# Single changes to a minibinder against a DUF4174 domain-containing protein

The target is a DUF4174 domain-containing protein from Paracoccus.

Target sequence: MAASVEEWRQNKAAPLAADTVDLDAFRWEARPVVVMAPSADDADFTRQMEVFAEAAAEIAERDMVIVTDTDPQADGTLRRKLSPQGFAVYLIGKDGGVKFSAAEPVGMSRLAEIIDAMPMRRREMRDDG

Starting binder: QPYLSAEELAKIVRRIFDPLIEEVRARGLGRRVLKPIKAERMRAEAIIERIAERERKEAEKKK

Folding the sequences together gives this model.
Amino acid sequence: MAASVEEWRQNKAAPLAADTVDLDAFRWEARPVVVMAPSADDADFTRQMEVFAEAAAEIAERDMVIVTDTDPQADGTLRRKLSPQGFAVYLIGKDGGVKFSAAEPVGMSRLAEIIDAMPMRRREMRDDG
Amino acid sequence: QPYLSAEELAKIVRRIFDPLIEEVRARGLGRRVLKPIKAERMRAEAIIERIAERERKEAEKKK
Repeated sequence: MAASVEEWRQNKAAPLAADTVDLDAFRWEARPVVVMAPSADDADFTRQMEVFAEAAAEIAERDMVIVTDTDPQADGTLRRKLSPQGFAVYLIGKDGGVKFSAAEPVGMSRLAEIIDAMPMRRREMRDDG
Repeated sequence: QPYLSAEELAKIVRRIFDPLIEEVRARGLGRRVLKPIKAERMRAEAIIERIAERERKEAEKKK
């Protein structure tokens, strides 16, 4: 059963498994952060998810949707498109473009800096206050 | 030199869309009129974002 944008809106910080997500449905609604790892036990994956667990308000404020892919054997469309080498994290804008990527965990403050510099985000902050 | 920066373009987009959206709201024309205008603003903002990313990459090369 695919995760819907409406379900995401009920708890924006809740991570979604990549095999339940159609990123085209989130276009113009959310900024996906895709966390790819060779397994759910990966140390970098665990560390990245701890960062996000402590940042629920910041994630929700920026319309981020956390998407996890810890099964490289599933060979989904997203994994083929991004072609990670082991652990990787990608920030995707509301327009569907990759805005940032790293091969190690990234702090929430770094992601917030990148997002808050975006013209669409600056306009959102003016309109919502 | 003849091309506008991402920051200059963002100011232009704001100057076009802010009064348009305020006028539509003031006239009470509703979501059906407002939604496509906001969608166009979002698309313009996304284009400007791509320009800003190019500017950052060019600036990193000069380092």

Every structure and outcome here is a computational prediction, and nothing has been measured in an assay.

## R50E

Arg50, on the binder's second helix, forms a salt bridge with target Asp95. After R50E, the binder is predicted to hold the target far more loosely than the starting design does. No reliable pose emerges, but replacing an attractive charge pair with two acids is a likely cause.

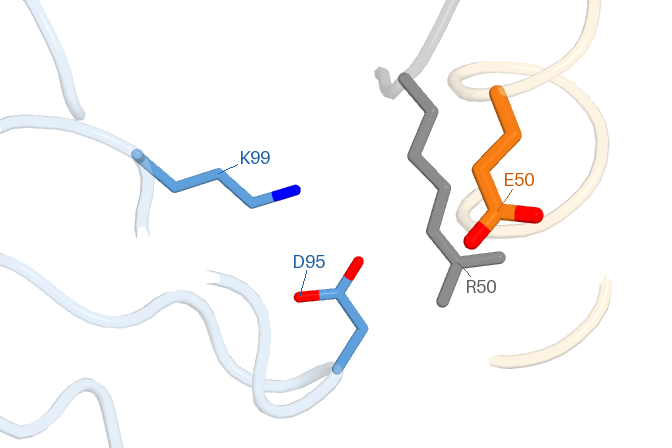
R50E beside target Asp95 and Lys99, with the old side chain in gray, the new one in orange and target residues in blue. These views use one predicted model apiece and draw its polar contacts as dashes; the text follows the consensus of the predictions, so the two can differ.

## R41K

R41K alters a second-helix arginine that lies against target Arg123, despite their shared charge, and pairs with target Asp127. The modelled grip loosens sharply, and the binder's placement becomes uncertain. Lysine keeps the charge, so arginine's reach or flat guanidinium group may be what matters.

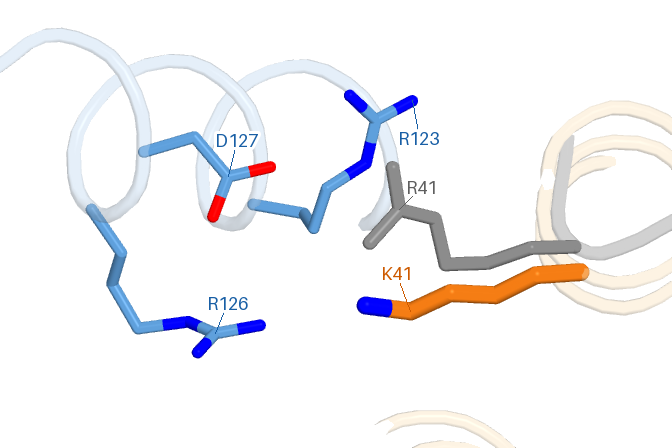
R41K laid onto the earlier pose, with target Arg123, Arg126 and Asp127.

## A46F

The binder's Ala46, on the second helix, sits against target Trp28 and Asp95. With A46F, the candidate shows a large loss in predicted affinity and has no convincing pose. A phenyl ring probably needs more room than this spot offers.

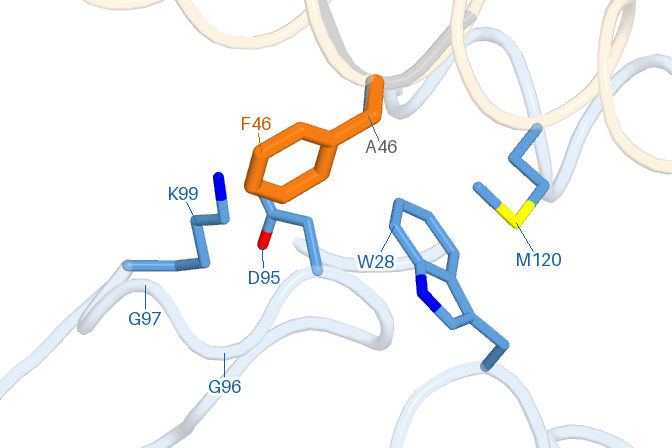
A46F laid onto the earlier pose, among target residues including Trp28, Asp95 and Met120.

## E7Y

Glu7, on the binder's first helix, only grazes target Arg122. After E7Y, the binder is expected to hold on much more loosely than the starting design. It cannot be placed reliably, and so faint an original contact does not explain the size of the loss.

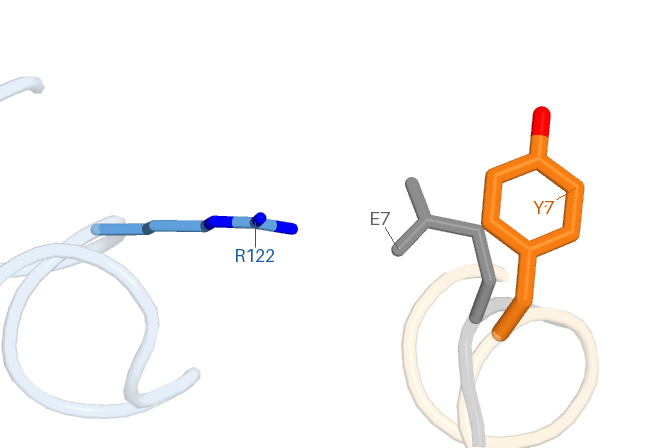
E7Y laid onto the earlier pose, near target Arg122.

## E53N

E53N replaces a second-helix glutamate that just brushes target Val98 and Lys99. The predicted grip loosens. There is no dependable pose to inspect, though a shorter, neutral side chain may give up some attraction to that lysine.

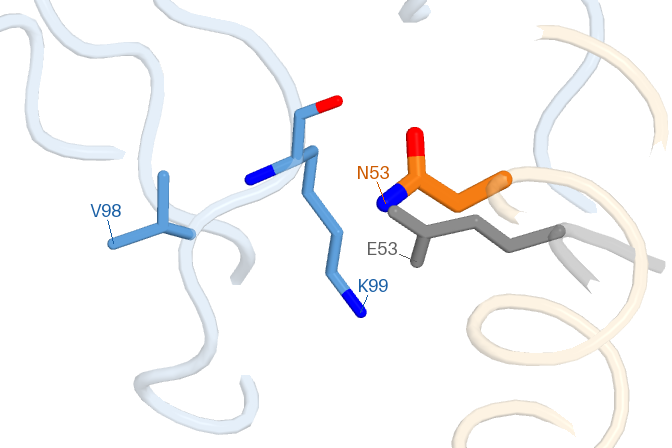
E53N with target Val98 and Lys99.

## R14D

Arg14, on the binder's first helix, rests against target Arg126, putting two positive charges together. R14D brings a gain in predicted affinity over the starting design. Asp14 now forms a salt bridge with Arg126, while the binder's Arg41 loses its bridge to target Asp127 and its Glu45 leaves target Pro119. Turning repulsion into attraction apparently outweighs those losses, and this becomes the best design so far.

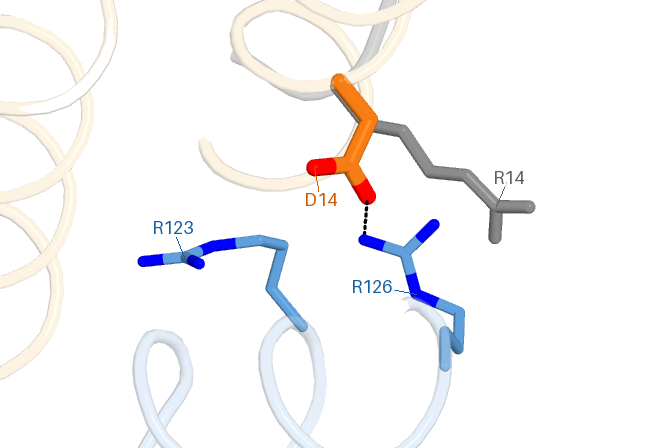
R14D with target Arg123 and Arg126.

## E49R

On the binder's second helix, Glu49 pairs with target Lys99, touches Met118 and Pro119, and lies near the like-charged Asp95. After E49R, the modelled hold is far looser than in the best design so far, with no trustworthy pose. Arginine may be too long here, or be repelled by Lys99.

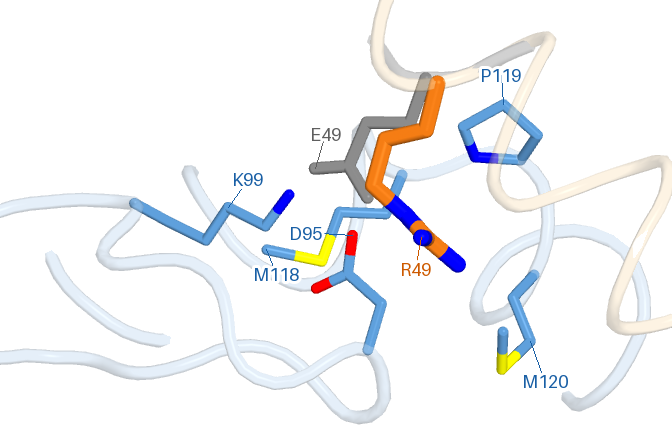
E49R laid onto the earlier pose, with target Asp95, Lys99 and Met118 through Met120.

## R41Y

The binder's Arg41 now leans on target Arg123 and is also close to Arg126. R41Y loosens the predicted grip greatly and leaves the pose unresolved. A flat aromatic ring seems to be no substitute for arginine, even though it removes a positive charge from positive surroundings.

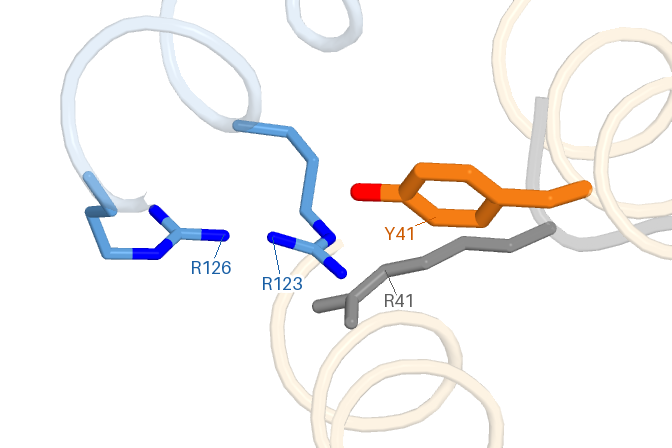
R41Y with target Arg123 and Arg126.

## E49D

E49D shortens the binder glutamate that bridges to target Lys99 and touches Met118 and Pro119. The candidate gains predicted affinity over the best design so far. Asp49 gives up the salt bridge, settles against target Met118 and Met120, and hydrogen bonds to the Met120 backbone. The binder's Ala52 also meets target Pro119. The shorter side chain probably puts its carboxylate at a good distance from the backbone amide. E49D is carried forward with R14D.

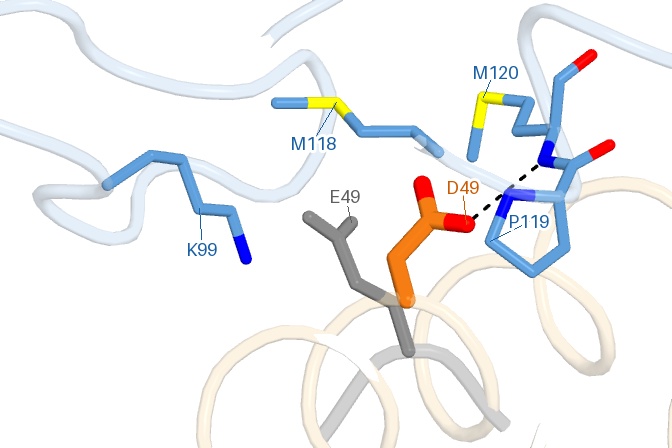
E49D with target Lys99, Met118, Pro119 and Met120.

## I48Y

Ile48, on the binder's second helix, contacts target Pro119. After I48Y, the binder is predicted to hold on far more loosely than the best design so far. Tyr48 still touches the proline, and the binder even adds a hydrogen bond from Arg56 to the target's Lys99 backbone and a salt bridge from Glu60 to target Arg110. These contacts do not explain the loss, though the ring's bulk may hinder close seating.

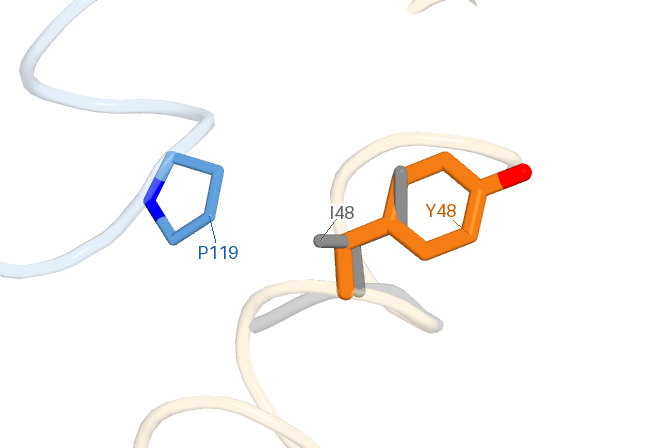
I48Y with target Pro119.

## R41L

R41L puts a hydrophobic side chain in place of the binder arginine beside target Arg123 and Arg126. The computed grip is much weaker, and no clear pose forms. With lysine, tyrosine and leucine all faring poorly, something particular to arginine seems needed, although the contacts do not reveal what.

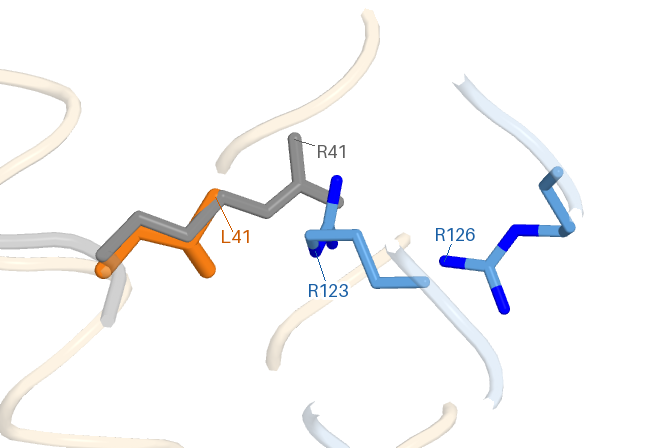
R41L with target Arg123 and Arg126.

## I48A

I48A trims the binder isoleucine that touches target Pro119 down to a methyl group. The candidate shows a large gain in predicted affinity over the best design so far.

Ala48 keeps the proline contact. Farther along the helix, the binder's Arg56 hydrogen bonds to the backbone of target Lys99 and lies against Ile114, while its Glu60 pairs with target Arg110. The binder's Asp49 loses its packing against target Met120, and its Ala52 leaves Pro119. Since I48Y gains the same hydrogen bond and salt bridge, those alone cannot explain the result. More likely, a small side chain lets the helix sit comfortably over the proline. I48A joins R14D and E49D.

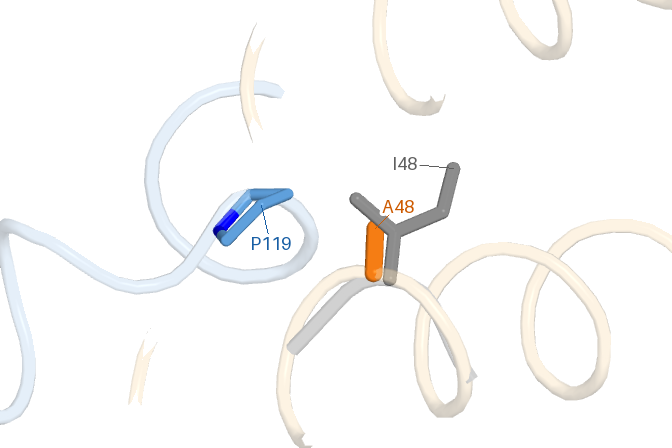
I48A with target Pro119.

## R56M

Besides contacting target Lys99 and Ile114, the binder's Arg56 sits near the positive charge of target Arg110. After R56M, the binder is expected to hold on about as tightly as the best design so far. Met56 keeps the Ile114 contact, and the binder's Asp49 again lies against target Met120. Relief of repulsion may offset the lost backbone hydrogen bond. Arg56 stays.

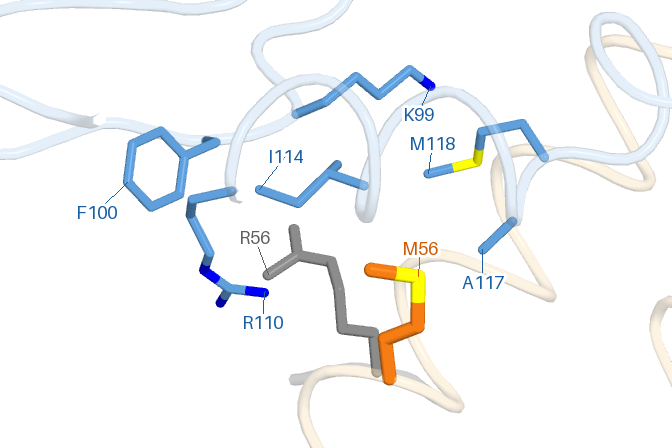
R56M among target residues including Lys99, Arg110 and Ile114.

## A46L

A46L enlarges the binder alanine tucked against target Trp28 and Asp95. The predicted grip slackens severely, with no reliable placement. As with phenylalanine, crowding is the likely cause.

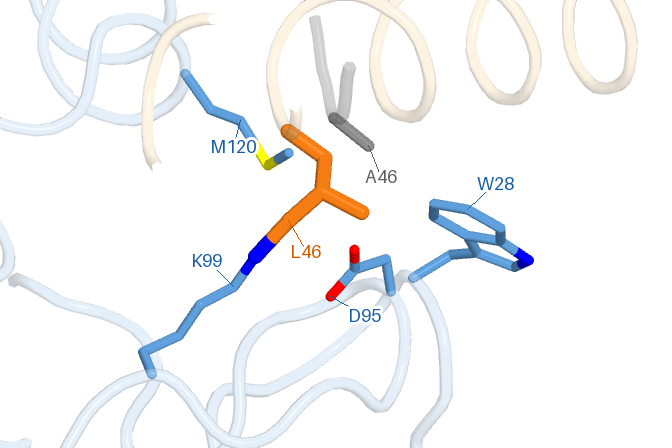
A46L with target Trp28, Asp95, Lys99 and Met120.

## A10L

Ala10, on the binder's first helix, touches target Pro119. A10L brings a loss in computed affinity relative to the best design so far. Leu10 reaches both Pro119 and Arg123, and the binder's Glu7 and Asp18 pair with target Arg122 and Arg126, respectively. Its Asp49 regains packing with target Met120, but its Arg56 leaves Ile114. The larger residue may tilt the binder, adding contacts at the expense of overall fit.

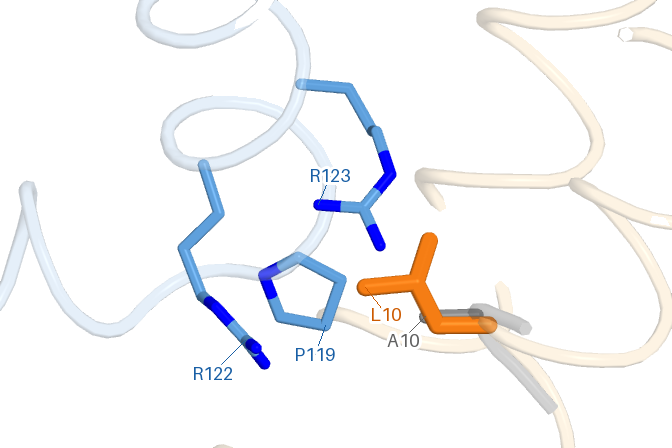
A10L with target Pro119, Arg122 and Arg123.

## R56P

R56P replaces the binder arginine that contacts target Ile114 and the Lys99 backbone. The modelled hold is looser than in the best design so far. Pro56 makes no lasting contact with the target, the binder's Ala10 leaves target Pro119, and its Glu60 loses target Arg110. Because methionine is tolerated here, proline's tendency to distort helices is a plausible reason.

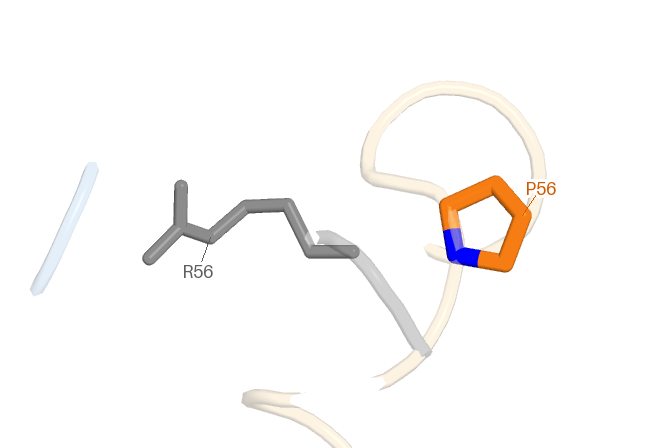
R56P with the old binder laid onto the new pose and no target residue near enough to draw.

## A46F with R14D+I48A+E49D in place

The binder's Ala46 still sits against target Trp28 and Asp95 when A46F is tried in this background. The candidate again shows a large loss in predicted affinity, and its pose is uncertain. The retained changes apparently open no room for a ring.

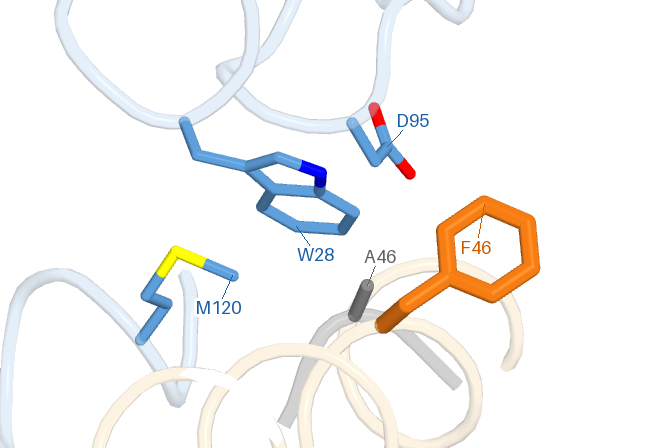
A46F with target Trp28, Asp95 and Met120.

## What this target wants from a binder

The best design overall is R14D+I48A+E49D. It is predicted to bind far better than the starting design, and its interface is modelled with confidence.

Final binder: QPYLSAEELAKIVDRIFDPLIEEVRARGLGRRVLKPIKAERMRAEAIADRIAERERKEAEKKK

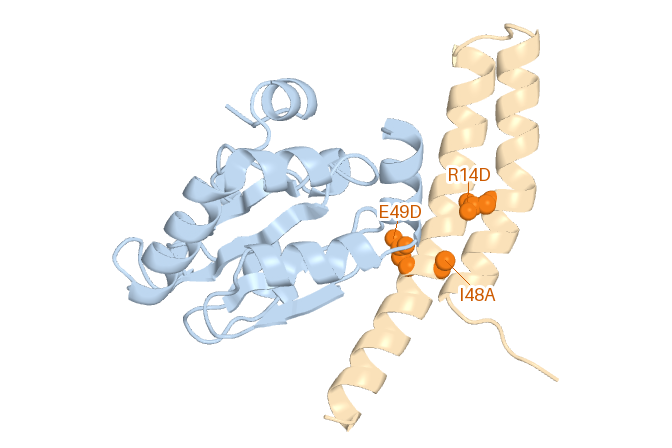
The final complex, with the target in pale blue, the binder in pale orange and the side chains of R14D+I48A+E49D as orange spheres.

The binder's second helix carries most of the modelled interface. Its Met42, Arg43 and Ala46 meet target Trp28, while its Glu45, Arg50, Glu53 and Glu60 form salt bridges with target Arg123, Asp95, Lys99 and Arg110, respectively.

The predictions favor small side chains where the binder meets target Trp28 and Pro119 at positions 46, 48 and 10. Alanine beats every larger residue tried at these sites. They also favor aspartate at binder position 14, facing target Arg126, and at 49, where it reaches the target's Met120 backbone. Binder position 56 accepts arginine or methionine, both long enough to touch target Ile114.

The predictions argue against proline at binder position 56, arginine at 49 and charge reversal at 50. They also favor keeping the binder's Arg41, Glu7 and Glu53, although the contacts explain these preferences only partly and each glutamate is compared with just one alternative.